Side chains for a binder to a Gaiella occulta receiver domain

The site on this response regulator receiver domain from Gaiella occulta poses a mixed chemical problem. Nonpolar side chains from its helices and loops lie among charged groups and exposed backbone, so a binder has to cover greasy surface without leaving polar atoms short of partners. Binding effects here are judged from computed models of the complex, and neither structures nor outcomes are measured.

Target sequence: MAARSGVTVLIAEDEELMRSFASRVLAEAGYAVVVAGDGVEALELLRERLDVVDLVLTDLDMPGMTGRELLQRVRELAPGLPVLLMSGYTSDGVDAEIAAAAPAAFIAKPFASGALTARVAELLASAGA

Starting binder sequence: DKEEEIIKKIKKLVRKLLAMAIKTGDKELYFVIKMVASNKDMTLEDKLIQLKYYLKKAEKEEQ

The binder has 63 residues and meets the target with its second and third helices and the loop between them. A script chooses the substitutions, all of them in the binder. Each trial is made on, and compared with, the parent sequence, meaning the best design up to that point.

Trial 1 changes Glu28 to Arg and Met42 to Phe. Glu28, in the second helix, packs and hydrogen bonds with the target's Thr90, while Met42, in the loop, rests on the target's Phe111 and Ala112. The predicted effect is that binding gets stronger, and both substitutions enter the parent sequence. Arg28 lies against the target's Tyr89 and hydrogen bonds to its backbone. Phe42 keeps the old contacts and adds the target's Pro110, which the binder's Tyr54 now also reaches. A flat ring plausibly covers this loop better, although either substitution could account for the gain.

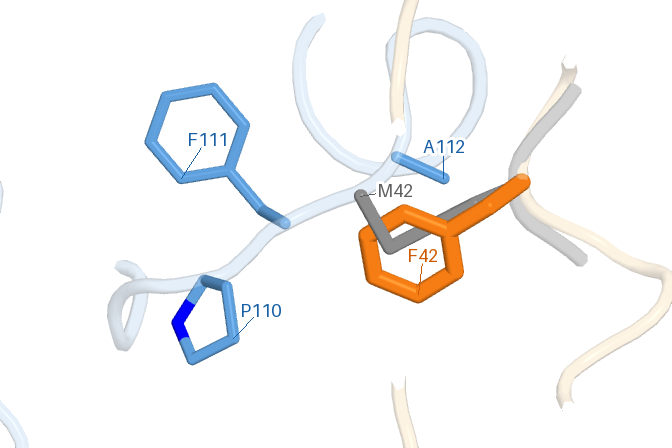
Met42 to Phe beside the target's Pro110, Phe111 and Ala112, with the old side chain in gray, the new one in orange and target residues in blue. Each close-up shows one of several predicted models, with close polar atoms joined by dashes; only those that persist from model to model count as bonds in the text.

Trial 2 changes Asp46 to Tyr. This third-helix aspartate sits against the target's Phe21, Ala112 and Ser113, hydrogen bonding to both the side chain and backbone of the serine. Here the substitution sharply lowers predicted binding and is dropped. The complex cannot be modelled with confidence. A bulky ring probably cannot reproduce the carboxylate's close polar fit.

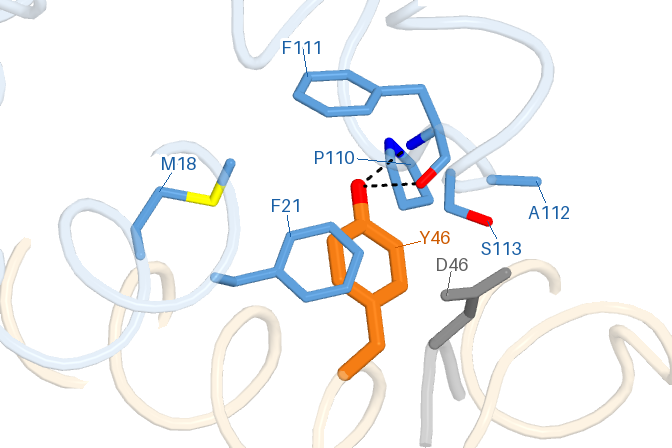
Asp46 to Tyr, with the target's Phe21, Ala112 and Ser113.

Trial 3 changes Phe42 to Arg and Gln50 to Val. Phe42 covers the target's Pro110 to Ala112, and Gln50, in the third helix, touches the same proline and hydrogen bonds to the backbone of the target's Phe111. In terms of predicted binding, the pair is a large step backward, and the parent sequence stays. No reliable binding geometry emerges. Arginine would bring charge to a nonpolar patch and valine cannot make the hydrogen bond, so both are suspect.

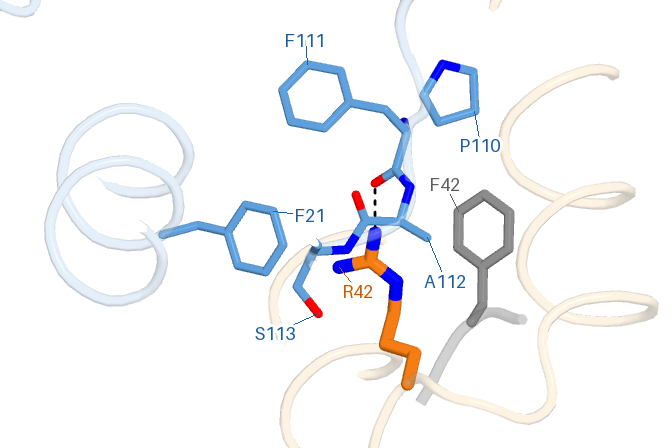
Phe42 to Arg, with the target's Pro110, Phe111 and Ala112.

Trial 4 changes Ile49 to Phe and Tyr53 to Arg, both in the third helix. Ile49 contacts the target's Leu17 and Phe21. Tyr53 lies against the target's Glu15, Met18 and Lys109 and hydrogen bonds to the lysine. The models read this as a loss for binding, and neither is kept. The binder's placement is uncertain, so crowding by Phe49 and repulsion between Arg53 and that lysine remain guesses.

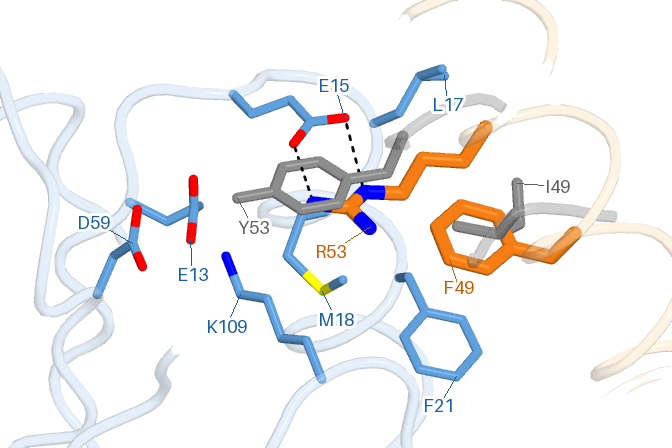
Ile49 to Phe and Tyr53 to Arg, with the target's Glu15, Leu17, Met18, Phe21 and Lys109.

Trial 5 changes Val36 to Asp and Glu45 to Arg. Val36, in the second helix, touches the target's Pro110, and Glu45, in the third, forms a salt bridge with the target's Arg24. The variant is predicted to lose much affinity and is set aside. It yields no trustworthy model of the interface. Burying a carboxylate against proline could be costly, as could facing one arginine with another.

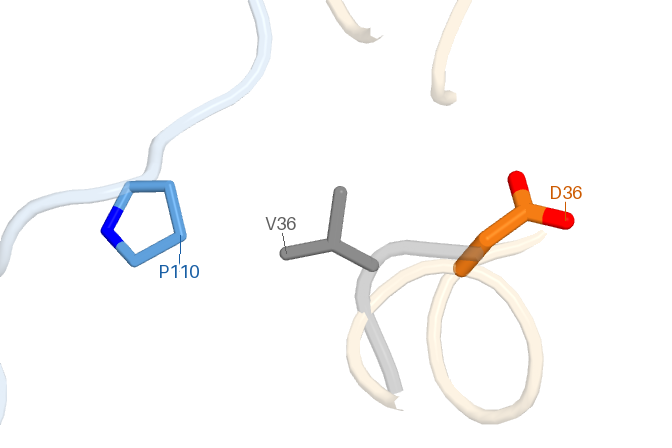
Val36 to Asp, with the target's Pro110.

Trial 6 changes Gln50 to Trp, at the position that touches the target's Pro110 and hydrogen bonds to the backbone of its Phe111. The predicted effect is stronger binding, and Trp50 joins the parent sequence. Tryptophan keeps that hydrogen bond and spreads across the target's Met18, Phe21, Lys109, Pro110 and Phe111. The indole appears to suit the spot because it combines an NH donor with a broad nonpolar face. This evidently outweighs lost packing of the binder's Val32 on the proline and Tyr53 on the lysine.

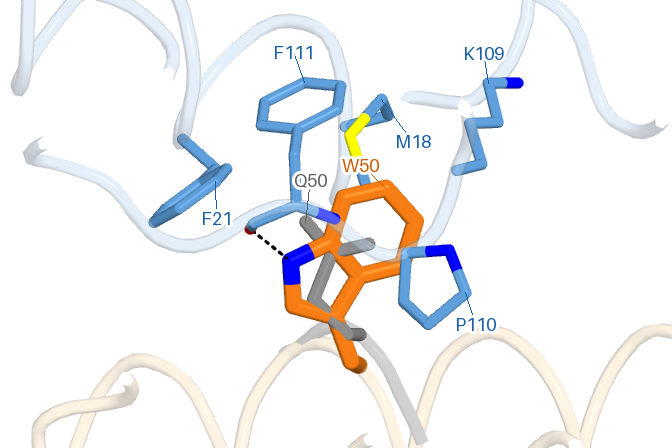
Gln50 to Trp, with the target's Met18, Phe21, Lys109, Pro110 and Phe111.

Trial 7 changes Arg28 to Tyr and Phe42 to Leu. Arg28 rests on the target's Tyr89, and Phe42 spans its Pro110 to Ala112. Here the pair greatly lowers predicted binding and is discarded. Tyr28 meets the target's Gly88 and Tyr89, but Leu42 reaches only Ala112. The binder's Met35 gains contact with the target's Pro110 as Tyr54 loses it, and Asp46 stops packing against the target's Ser113. Thinner coverage of this loop is a plausible cause, though Tyr28 may contribute.

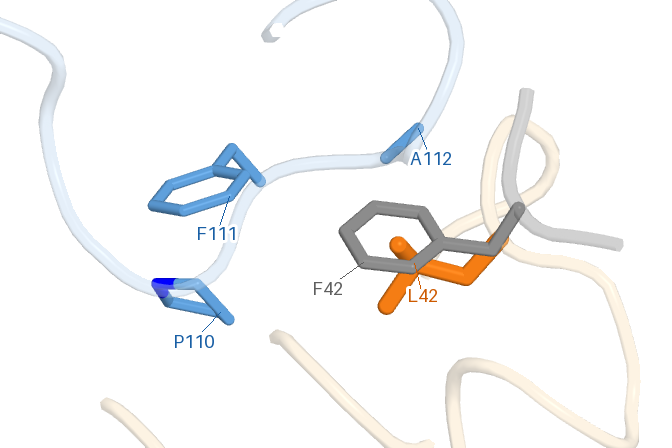
Phe42 to Leu, with the target's Pro110, Phe111 and Ala112.

Trial 8 changes Asp46 to Gly and Ile49 to Ala. Both old residues touch the target's Phe21, with Asp46 also bonding to its Ser113 and Ile49 reaching its Leu17. For predicted binding this is a long step back from the parent sequence, which stands. Gly46 only grazes the phenylalanine, and Ala49 contacts nothing beyond that ring. The missing serine hydrogen bonds probably matter, and glycine may also loosen the helix.

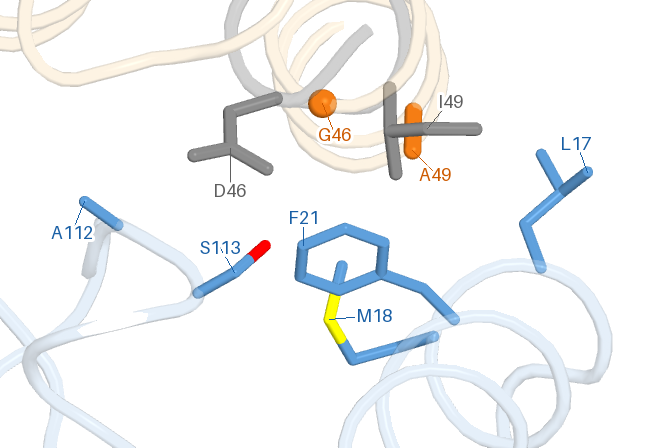
Asp46 to Gly and Ile49 to Ala, with the target's Leu17, Phe21, Ala112 and Ser113.

Trial 9 changes Asp41 to Tyr and Asp46 to Ala. Asp41, in the loop, brushes the target's Ala112, while Asp46 holds its Ser113. The models show a large loss for binding, so neither carries forward. Tyr41 is just as peripheral, and Ala46 retains only the target's Phe21. New contacts from the binder's Lys52 and Tyr53 to the target's Leu17 and Lys109, respectively, do not compensate. Since alanine favors helices, lost hydrogen bonding is a likelier explanation than helix instability.

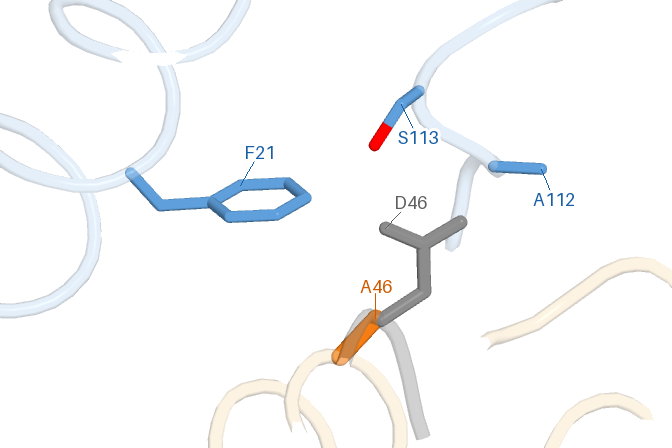
Asp46 to Ala, with the target's Phe21, Ala112 and Ser113.

Trial 10 changes Lys60 to Glu near the end of the third helix, where the lysine forms a salt bridge with the target's Glu15. The variant is expected to keep about the same affinity, and the parent sequence is retained. Glu60 puts like charges close together, while the binder's Met35 gains contact with the target's Pro110. The tolerance suggests that this salt bridge is worth little, perhaps because water screens it.

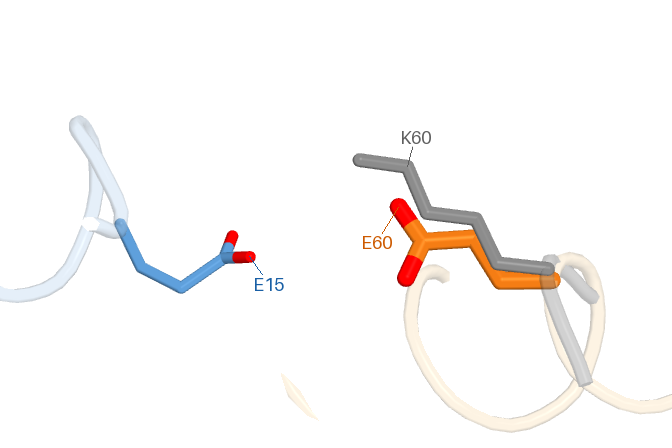
Lys60 to Glu, with the target's Glu15.

Trial 11 changes Met35 to Phe and Tyr53 to Phe. Met35, in the second helix, only skims the target's Pro110. Tyr53 lies on the target's Glu15 and Met18 and hydrogen bonds to its Lys109. Binding is predicted to get neither stronger nor weaker, and the pair is not adopted. Phe35 settles against the proline, and Phe53 keeps the packing without the hydrogen bond. Either the hydroxyl matters little or the two effects cancel.

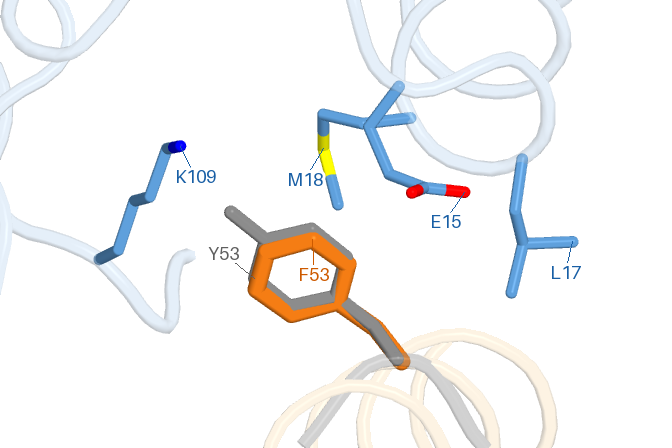
Tyr53 to Phe, with the target's Glu15, Met18 and Lys109.

Trial 12 changes Lys56 to Arg, at a third-helix position in marginal contact with the target's Glu15. Here the substitution keeps predicted binding steady and is not taken up. Arg56 forms a salt bridge with that glutamate and touches the target's Leu17. As at position 60, charge pairing with this glutamate seems to count for little.

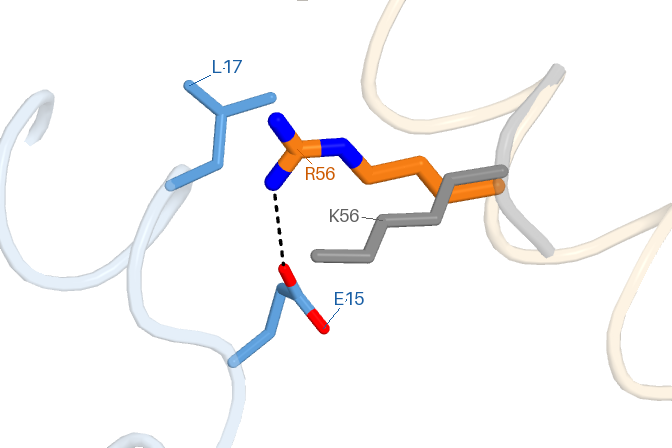
Lys56 to Arg, with the target's Glu15 and Leu17.

Trial 13 changes Ile49 to Arg and Lys60 to Arg. Ile49 sits on the target's Leu17 and Phe21, and Lys60 pairs with its Glu15. In terms of predicted binding, this falls far behind the parent sequence and is dropped. Arg60 preserves the salt bridge. Arg49 still touches the phenylalanine but brings positive charge near the target's Arg24. Given that position 60 tolerates even charge reversal, this repulsion is the more probable cause.

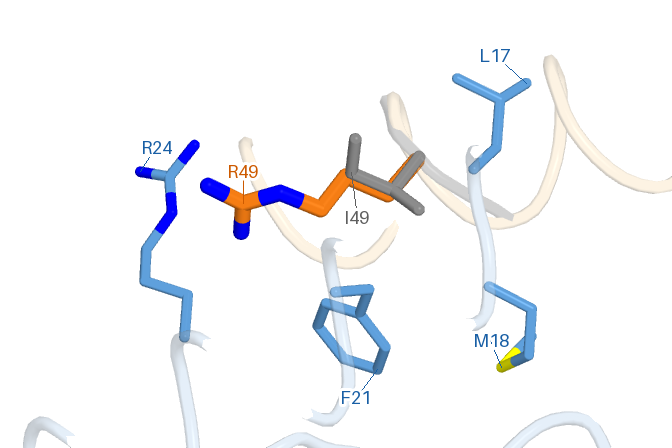
Ile49 to Arg, with the target's Leu17, Phe21 and Arg24.

Trial 14 changes Asp46 to Asn and Tyr54 to Trp. Asp46 bonds to the side chain and backbone of the target's Ser113, and Tyr54, in the third helix, contacts its Pro110. The prediction is a heavy loss for binding, and neither is kept. Asn46 retains the target's Phe21 and the serine side-chain bond but loses the backbone bond and Ala112. Trp54 meets the target's Gly88 instead of the proline. Either shift could be responsible, and added packing by the binder's Met35, Lys52 and Tyr53 does not offset them.

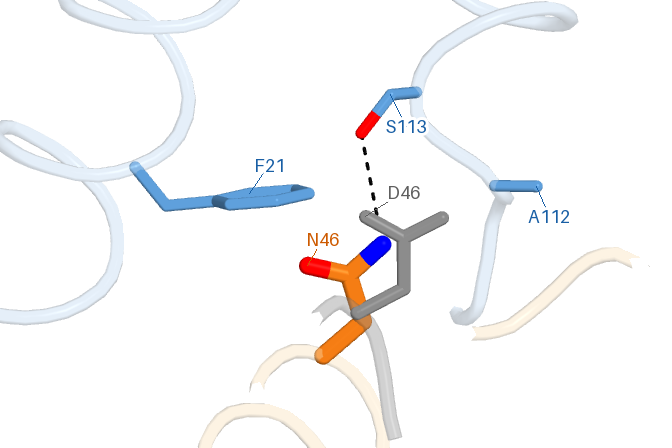
Asp46 to Asn, with the target's Phe21, Ala112 and Ser113.

Trial 15 changes Phe42 to Val, replacing the ring that covers the target's Pro110, Phe111 and Ala112. The variant is predicted to lose affinity, so Phe42 stays. Valine reaches only the alanine. The binder's Asp46 also lets go of the target's Ser113 and pairs with its Arg24, while Tyr53 gains packing on the target's Lys109. This lone substitution suggests that the ring both covers the loop and helps keep Asp46 in position.

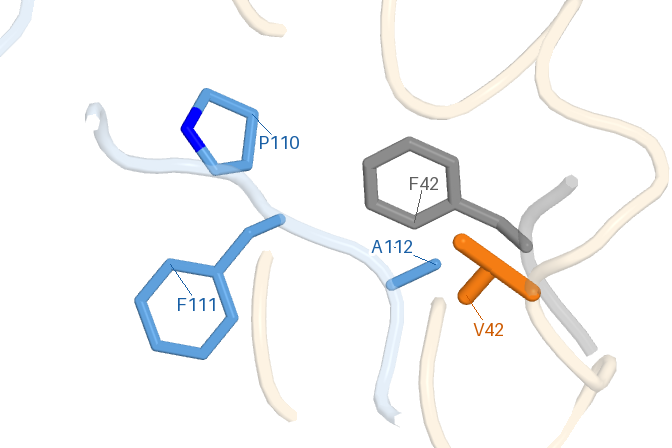
Phe42 to Val, with the target's Pro110, Phe111 and Ala112.

Trial 16 changes Arg28 to Ile and Asp46 to Asn. Arg28 lies against the target's Tyr89, and Asp46 fits against its Phe21, Ala112 and Ser113. The predicted effect is weaker binding, and the parent sequence stands. Ile28 contacts the target's Tyr89 and Thr90, and the binder's Val32 and Met35 reach its Pro110. Asn46, however, makes only glancing contacts and no hydrogen bonds. An amide seems a poor stand-in for the carboxylate, though neither this trial nor trial 14 tests Asn46 alone.

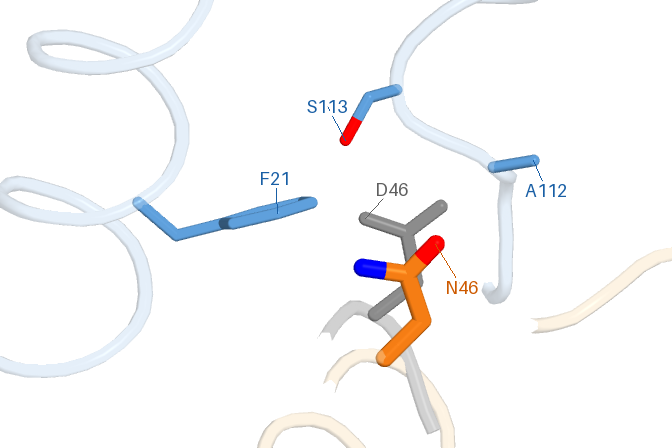
Asp46 to Asn near the target's Phe21, Ala112 and Ser113.

Trial 17 changes Val32 to Thr and Ile49 to Val. Val32, in the second helix, has no consistent target contact, and Ile49 touches the target's Leu17 and Phe21. Here the pair raises predicted binding, and both pass into the parent sequence. Thr32 and the binder's Met35 now rest on the target's Pro110, while Val49 keeps the phenylalanine and gives up the leucine. The helices may seat better, but the contacts do not show which substitution helps.

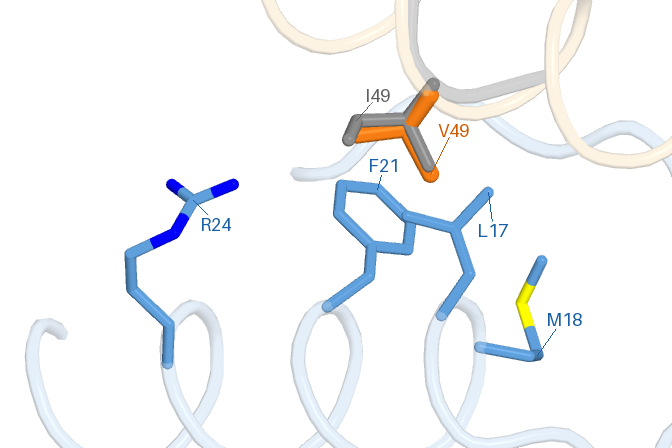
Ile49 to Val, with the target's Leu17 and Phe21.

Trial 18 changes Asp41 to Glu and Glu45 to Asp. Asp41 brushes the target's Ala112, and Glu45 by now only grazes its Arg24. In terms of predicted binding, this is neither a gain nor a loss, and it is not adopted. Glu41 remains marginal and Asp45 has no lasting contact, as might be expected of charge-preserving changes at the rim.

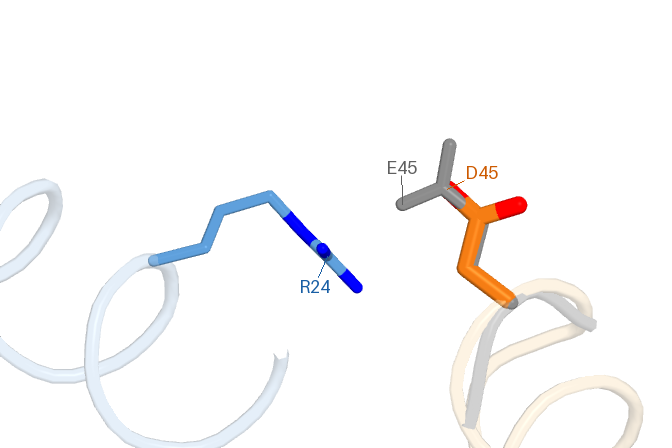
Glu45 to Asp, with the target's Arg24.

The best design is the one from trial 17, carrying Arg28, Thr32, Phe42, Val49 and Trp50. Its interface is modelled with confidence, and it is predicted to bind far better than the starting binder.

Final binder sequence: DKEEEIIKKIKKLVRKLLAMAIKTGDKRLYFTIKMVASNKDFTLEDKLVWLKYYLKKAEKEEQ

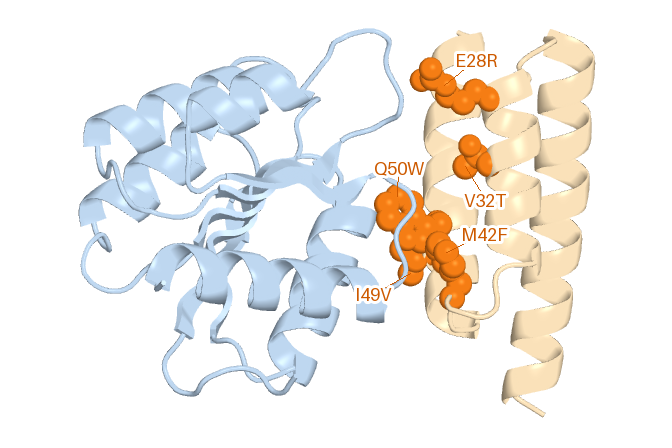
The whole final complex, with the target in pale blue, the binder in pale orange and side chains that differ from the start as orange spheres.

The predictions favor a binder built around the target's loop from Lys109 to Ala112 and the neighboring Met18, Phe21 and Ser113. Binder positions 42, 46 and 50 appear to carry the interface. They call for an aromatic ring over the loop at 42, an aspartate accepting hydrogen bonds from the serine at 46, and a tryptophan at 50 that bridges helix and loop while bonding to the backbone. In support are a modest nonpolar residue at 49 against the target's Phe21, a ring at 53 against its Met18, and uncharged side chains at 32, 35, 36 and 54 around its Pro110. Arg28 meets the target's Tyr89, although its own contribution is not isolated.

The predictions argue against replacing Asp46 or shrinking Phe42. Less firmly, because the evidence comes from paired substitutions, they disfavor charge against the target's Pro110 and positive residues near its Arg24. Salt bridges to the target's Glu15 and the length of the acidic side chains at binder positions 41 and 45 make little predicted difference.